# Fitting a minibinder to a helical face of AriR

This site asks a binder to do two chemical jobs at once. It has to cover a strip of leucine, isoleucine, valine and tyrosine side chains while accommodating the charged groups around them, which are costly to remove from water. The target is AriR, a two-component-system connector protein from Enterobacterales, and the binder is a helical miniprotein of 76 residues.

Target sequence: MSEKIDIHSALYDTELAQYFRRAGDMLAEESALLGTIIRNIVAEDGHLTNKAIILSLINALELTSDAAQADRIYKTLEIVVNHTLDDV

Starting binder: NRLKREGRRIFLEALIAYLEKEEKARKMSKKKEKAIKKLILQLINAARGINNTDDEKAMKKFMAEIEEYAKILKAL

Structure prediction before any mutation:
């Protein structure tokens, strides 16, 4: 099994994956951040939940002192929340 | 940069508290889910706002938004 999990393969058939696919390179850094987070969650817990993703983003935000990195994390949080608490 | 740290802390506390409540809550209605989603997005926007500005007047405005939205989220 590959140790690296691409965000698009890990989130197959989700609104979140489609959003990142449509965005292309505009959200490359956010997609990479989320991919790393998803890989770590699966490695640690053996399964993936939206709550675990959000908690990991919160932890990353607590650990960063760089304003640009914090903004990337906030953007990633916004994207995840928008596509995991969808309006139907 | 005290406001930036305080705003971030209040934001994080509110979001963490919501996630803990959701885990133990009964099934939410679609209307409540929509209201909570909108509120969380507003919280994120305010937190990004305070993170991205050095203008003290803007920071105070965003802090007030964070405090208001966090209070509403806790009530839901």
């Amino acid at each position: 099994m590959s140790e690296k999990i691409d965000i698009h393969s890990a989130l197959y058939d989700t609104e979140l994956a489609q959003y990142f696919r449509r965005a292309g390179d505009m959200l490359a850094e956010e997609s990479a951040l989320l991919g790393t987070i998803i890989r770590n969650i699966v490695a640690e817990d053996g399964h993936l939940t939206n709550k675990a993703i959000i908690l990991s983003l919160i932890n990353a935000l607590e650990l960063t002192s760089d304003a640009a990195q914090a903004d990337r994390i906030y953007k990633t949080l916004e994207i995840v929340v928008n596509h995991t608490l969808d309006d139907v | 940069n005290r406001l930036k740290r305080e705003g971030r802390r209040i934001f994080l506390e509110a979001l963490i508290a919501y996630l803990e409540k959701e885990e133990k809550a009964r099934k939410m209605s679609k209307k409540k889910e929509k209201a909570i989603k909108k509120l969380i997005l507003q919280l994120i926007n305010a937190a990004r706002g305070i993170n991205n500005t050095d203008d003290e007047k803007a920071m105070k405005k965003f802090m007030a938004e964070i405090e208001e939205y966090a209070k509403i989220l806790k009530a839901l």

All structures and changes in binding here come from computation, with nothing measured at the bench. Each design is made from the best one so far, which I call the baseline, and is compared with it. Mutations always refer to the binder.

## 1. L41F and R48K

Both positions lie on binder helix 2. Leu41 rests against target Glu78, Val81 and Asn82, while Arg48 forms salt bridges with target Asp71 and Glu78. The calculation disfavors the pair. Phe41 loses Val81, Lys48 bridges only to Glu78, and binder Lys37 loses a hydrogen bond to the target backbone. The rigid ring may fit less well than leucine, though either mutation could be responsible.

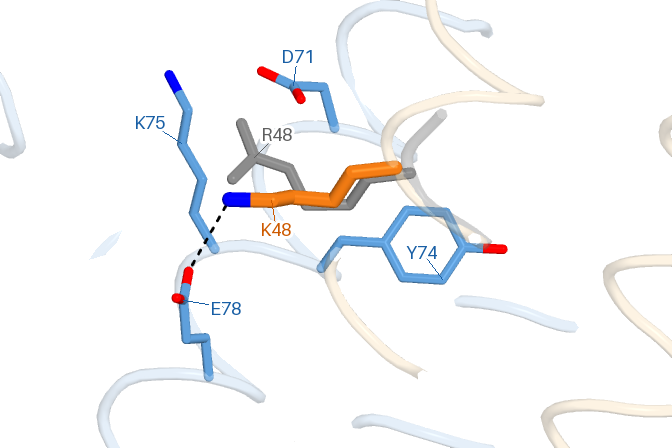
R48K beside target Asp71, Tyr74, Lys75 and Glu78, with the old side chain gray, the new one orange and target residues blue. Dashes in these pictures mark polar contacts in a single prediction; only those that persist from model to model count as bonds in the text.

## 2. E22R, E23D and N45R

On helix 1, Glu23 pairs with target Lys51. Neither its neighbor Glu22 nor Asn45 on helix 2 has a steady partner. This design is favored by the calculation and becomes the baseline. Asp23 keeps the Lys51 salt bridge, Arg45 adds one to target Glu78, and Arg22 remains free. Better charge matching is a plausible reason, but the contributions cannot be separated.

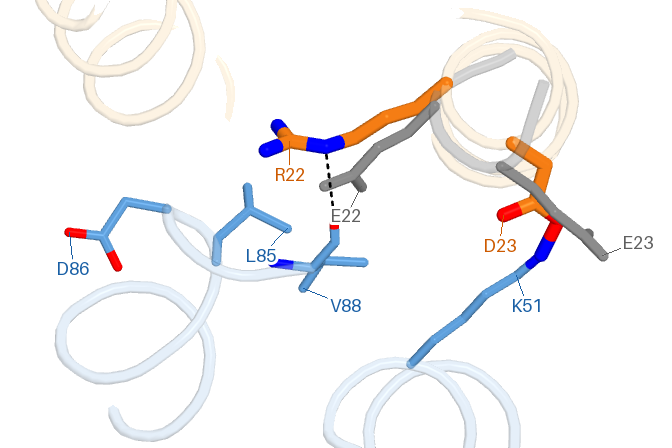
E23D and E22R with target Lys51, Leu85, Asp86 and Val88.

## 3. E33V and A47V

Along helix 2, Glu33 grazes target Asp86 and Ala47 sits against target Tyr74. The calculation sees essentially no difference, so the baseline stays. Val33 now leans on Asp86 and Val47 still meets Tyr74, suggesting that position 47 has room for a modestly larger side chain.

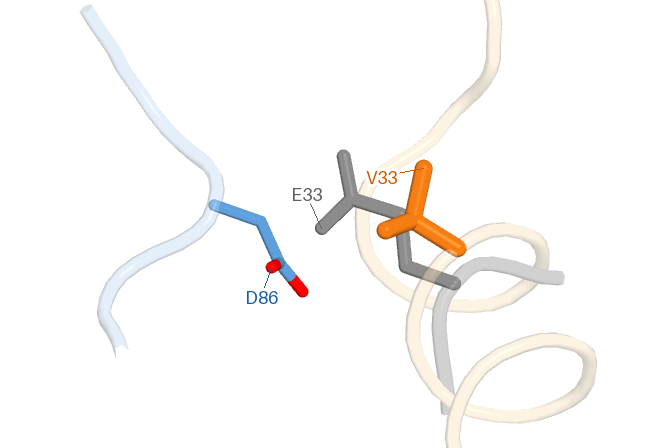
E33V next to target Asp86.

## 4. R22E and I40T

Arg22 has no steady contact, whereas Ile40 on helix 2 lies against target Val81. Together these mutations are disfavored. Thr40 still reaches Val81 and Glu22 finds no partner, so the contacts explain little. A hydroxyl in a greasy spot, or the charge reversal, might carry the cost.

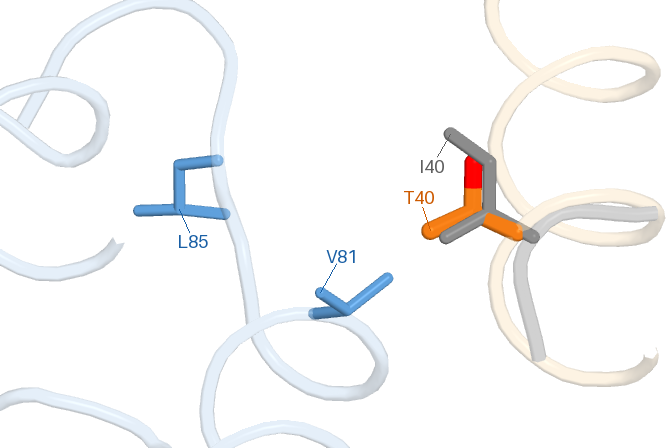
I40T with target Val81 and Leu85.

## 5. L15F, L19A and R22M

On helix 1, Leu15 touches target Ile58, Leu19 touches target Leu55, and Arg22 is unpartnered. The calculation disfavors this combination. Phe15 adds target Ile54 and Leu77, Ala19 keeps Leu55, and Met22 stays free, but binder Arg8, Ile16 and Ile44 each lose a packing contact. A bulky ring one turn from a shortened side chain may shift how the helices sit.

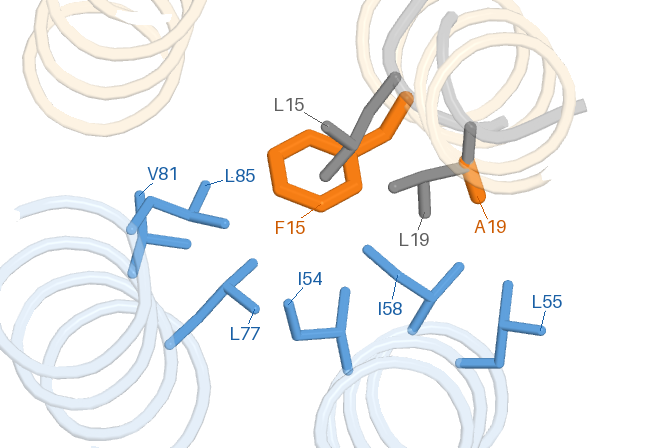
L15F and L19A among target Ile54, Leu55, Ile58 and Leu77.

## 6. F11Y, A47E and N51H

All three original residues touch target Tyr74. Phe11, on helix 1, also meets target Leu61 and Leu77, while Asn51, on helix 2, hydrogen-bonds to the backbone of target Ala67. The design is strongly disfavored. No reliable binding arrangement emerges, so there are no new contacts to read. My guess is that larger, polar groups crowd the tyrosine ring.

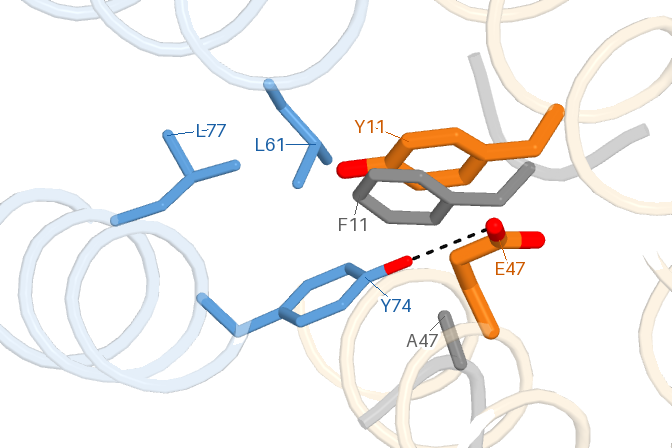
F11Y and A47E with target Leu61, Tyr74 and Leu77.

## 7. K37F, R45Y and N51F

These helix 2 residues all make polar contacts with the target: Lys37 to the Asn82 backbone, Arg45 to Glu78, and Asn51 to the Ala67 backbone. The calculation heavily disfavors the aromatic replacements and cannot place the binder with confidence. Phenylalanine side chains cannot donate hydrogen bonds and tyrosine lacks the positive charge, which could explain the result.

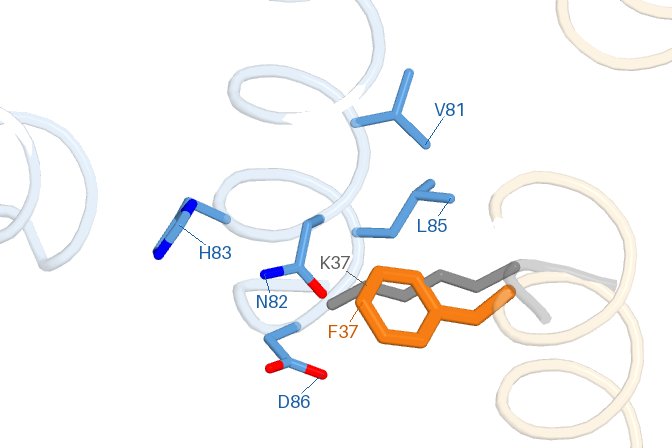
K37F near target Val81, Asn82, Leu85 and Asp86.

## 8. R22H, A47I and R48W

Arg22 is free, Ala47 touches target Tyr74, and Arg48 lies along target Tyr74 and Lys75 while bridging Asp71 and Glu78. This set is disfavored by a wide margin, and the modelled complex is too uncertain to interpret. Two adjacent bulky residues may be more than the space over Tyr74 can hold.

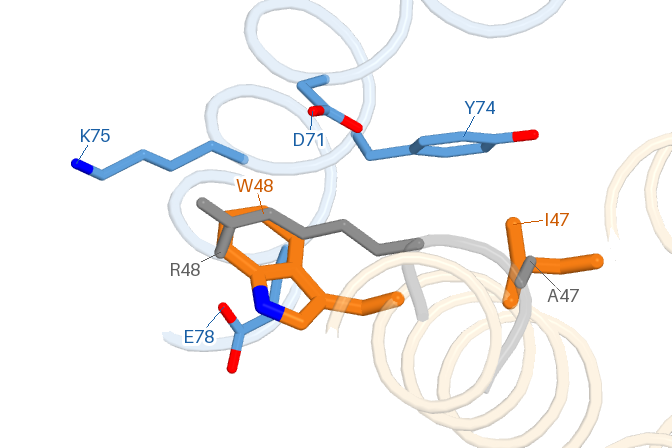
R48W and A47I with target Asp71, Tyr74, Lys75 and Glu78.

## 9. F11L, L19H and K37A

Phe11 covers target Leu61, Tyr74 and Leu77, Leu19 meets target Leu55, and Lys37 bonds to the backbone of target Asn82. The calculation disfavors the change. Leu11 only brushes Tyr74 and Leu77, His19 shifts to target Lys51, and Ala37 touches target Leu85 without a hydrogen bond. Thinner hydrophobic coverage and the missing bond are both reasonable suspects.

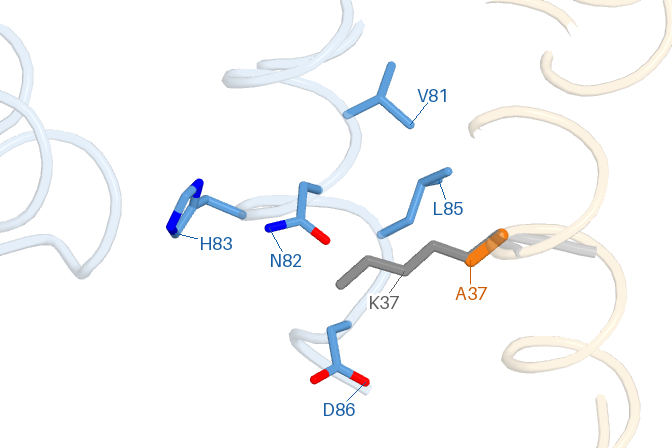
K37A beside target Val81, Asn82 and Leu85.

## 10. K37F and N52Y

Lys37 and Asn52 sit far apart on helix 2, hydrogen-bonding to the target's Asn82 backbone and to its Asp71, respectively. Replacing both is strongly disfavored. Phe37 moves onto target Thr84 and Leu85, and Tyr52 hardly reaches Asp71. The helix seems to lose two polar anchors that ring packing does not make up for.

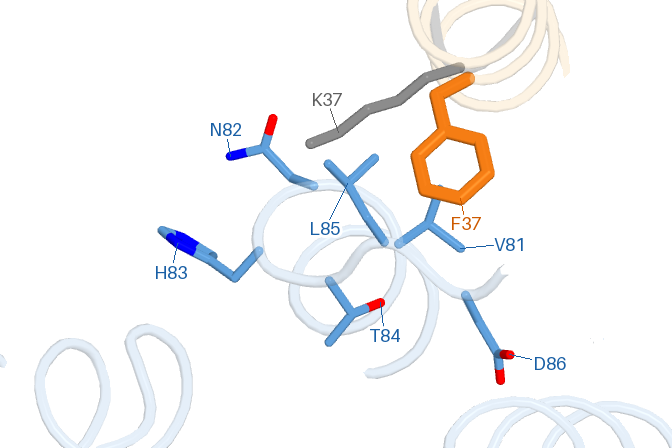
K37F with target Asn82, Thr84 and Leu85.

## 11. I16D, R22M and D23E

On helix 1, Ile16 contacts target Ile58, Arg22 has no steady partner, and Asp23 pairs with target Lys51. The computed outcome is about even, and the mutations are not kept. Asp16 barely reaches Ile58, Met22 is free, and Glu23 preserves the salt bridge. Extra packing by binder Leu15 and Leu19 may offset the losses, which include the hydrogen bond from binder Lys37.

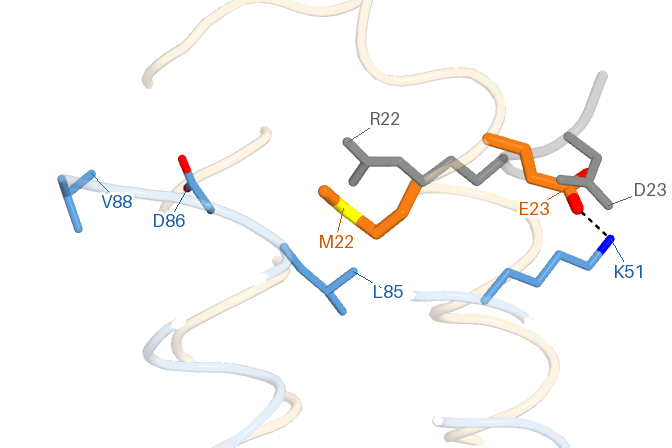
D23E and R22M with target Lys51, Leu85, Asp86 and Val88.

## 12. L12Q and I44E

Leu12 on helix 1 lies against target Leu61 and Glu62, and Ile44 on helix 2 against target Leu77, Glu78 and Val81. The calculation has no real preference, leaving the baseline in place. Gln12 hydrogen-bonds to the backbone of target Ile58, while Glu44 touches target Tyr74 and sits near the like-charged Glu78. The new bond, with added packing by binder Leu15 and Tyr18, may balance that repulsion.

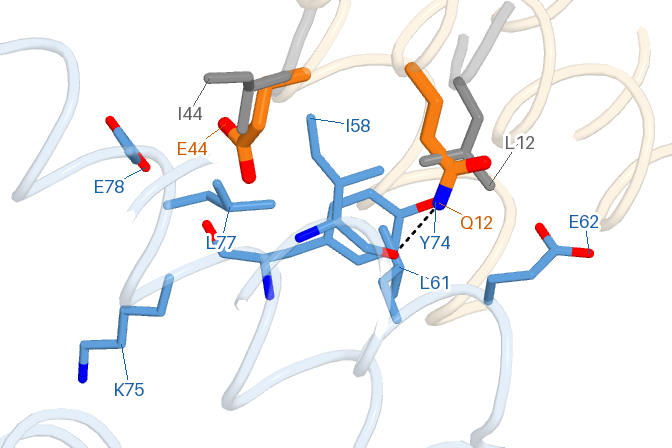
I44E and L12Q among target Ile58, Leu61, Tyr74 and Glu78.

## 13. L15M and E33R

Leu15 rests on target Ile58, and Glu33 makes glancing contact with target Asp86. The calculation favors this pair, making it the new baseline. Met15 spans Ile58 and target Leu77, while Arg33 still only grazes Asp86. Binder Lys37 gains a hydrogen bond to the backbone of target Val81, although binder Ile16 and Ile40 lose packing. Flexible methionine may suit this surface, and removing a negative charge near Asp86 could also help.

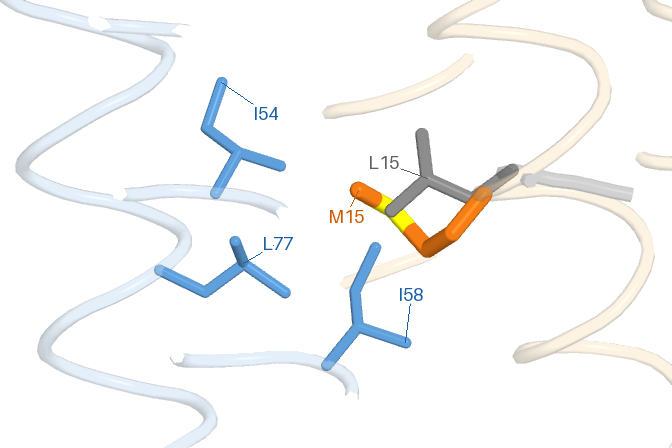
L15M with target Ile54, Ile58 and Leu77.

## 14. R8M and Y18M

On helix 1, Arg8 hydrogen-bonds to the target backbone at Leu61 and Thr64, and Tyr18 contacts target Val81. The result is disfavored. Met8 touches Leu61 without those bonds, Met18 only skims target Leu85, and binder Met15 loses target Leu77. The cost could come from poorer packing around position 18 as readily as from the lost bonds.

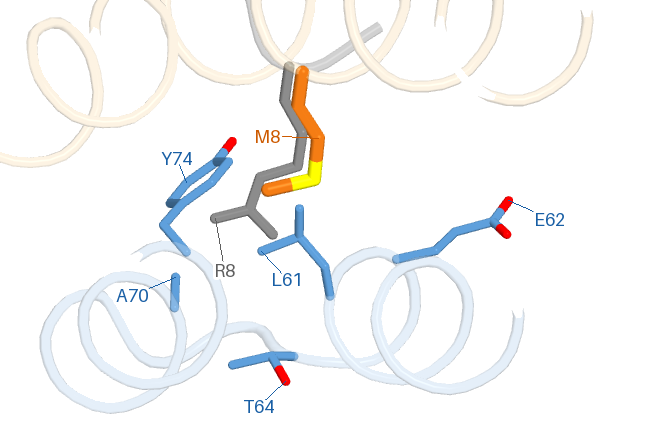
R8M near target Leu61, Glu62 and Thr64.

## 15. L12K, R48V and N51Q

Leu12 touches target Leu61 and Glu62, Arg48 bridges to target Asp71, and Asn51 bonds to the backbone of target Ala67. The calculation strongly disfavors this design. Lys12 gains a salt bridge to Glu62, but Val48 and Gln51 retain only packing against target Tyr74. Losing neighboring polar links may be the problem, with glutamine perhaps too long for the backbone bond.

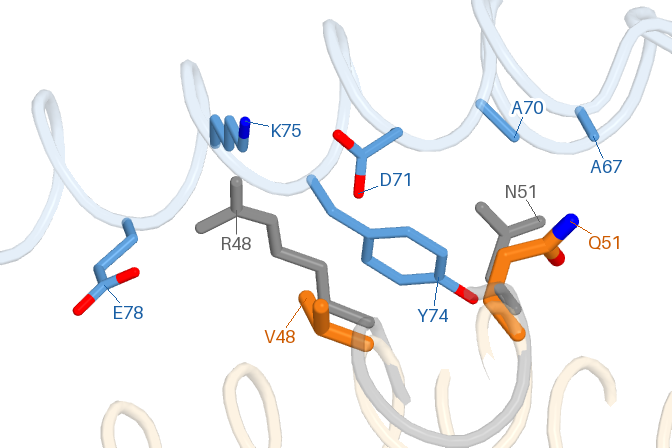
R48V and N51Q with target Ala67, Asp71 and Tyr74.

## 16. R22L and I40F

In this baseline, Arg22 brushes target Ile54 and several nearby residues, and Ile40 only just reaches target Val81. The double mutation is disfavored. Leu22 settles against target Lys51 and Phe40 against Ile54 and Val81, while binder Lys37 loses its bond to the Val81 backbone. The added bulk may disturb the local fit despite making more contact.

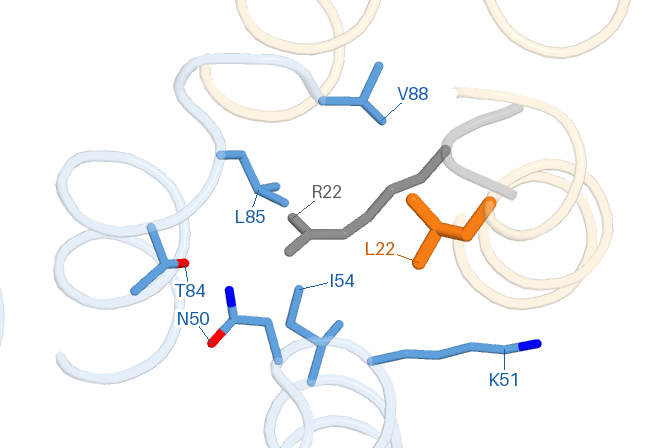
R22L with target Lys51, Ile54, Thr84 and Leu85.

## 17. R8L and R48E

Arg8 bonds to the target backbone at Leu61 and Thr64, and Arg48 pairs with target Asp71. The calculation rates this design about level with the baseline, which is retained. Leu8 keeps only packing with Leu61, and Glu48 lies on target Tyr74, close to the negative Asp71 and Glu78. These contacts do not explain the tolerance, but it argues against calling either arginine essential.

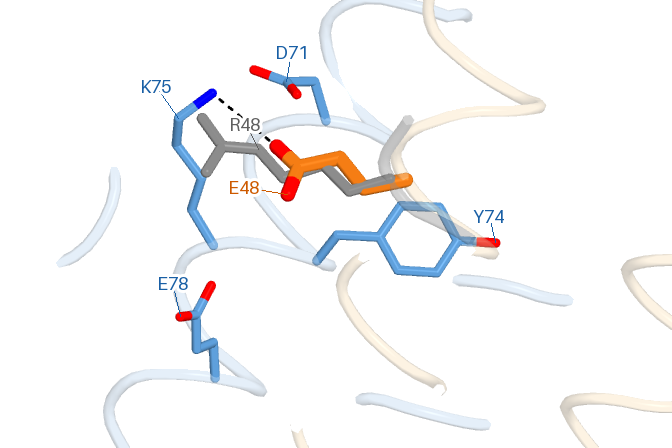
R48E beside target Asp71, Tyr74, Lys75 and Glu78.

## What the predictions favor against AriR

Design 13 is the best overall, carrying L15M, E22R, E23D, E33R and N45R. The calculation strongly favors it over the starting binder and models its interface with confidence.

Final binder: NRLKREGRRIFLEAMIAYLEKRDKARKMSKKKRKAIKKLILQLIRAARGINNTDDEKAMKKFMAEIEEYAKILKAL

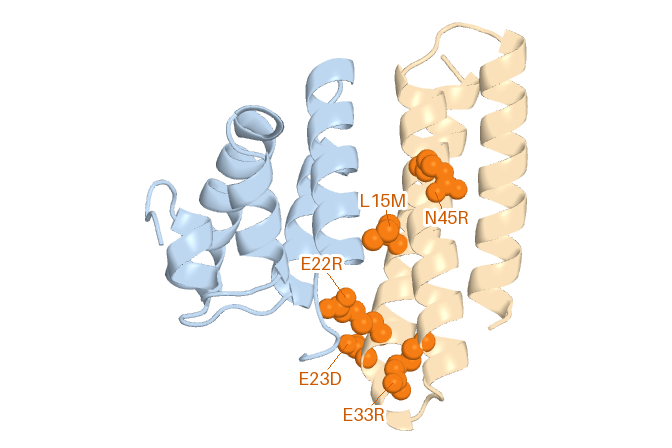
The final complex, with the target pale blue, the binder pale orange and side chains that differ from the start as orange spheres.

Because every design combines mutations, advice on single positions is an inference. The predictions favor hydrophobic coverage from helix 1: an aromatic Phe11 over target Leu61, Tyr74 and Leu77, a flexible Met15 across target Ile58 and Leu77, Tyr18 on target Val81, and Leu19 on target Ile54 and Leu55. From helix 2, Leu41 and Ile44 cover the area around Val81, and a small residue at position 47 suits Tyr74.

Around that core, they favor polar side chains: binder Lys37 to the target backbone near Val81, Asn51 to the backbone of target Ala67, Asn52 to target Asp71, and an acid at position 23 facing target Lys51. Arginines at binder positions 22, 33 and 45 accompany the gains, possibly through overall charge, since none has a steady contact in the final model. Positions 8, 12, 16, 44 and 48 tolerate substantial changes in some combinations.

The changes to avoid, by these predictions, are trading the polar residues at 37, 51 and 52 for rings, crowding target Tyr74, and thinning the hydrophobic cover at 11 and 19. Position 40 is best left as isoleucine, since the designs with a polar or an aromatic replacement are both disfavored.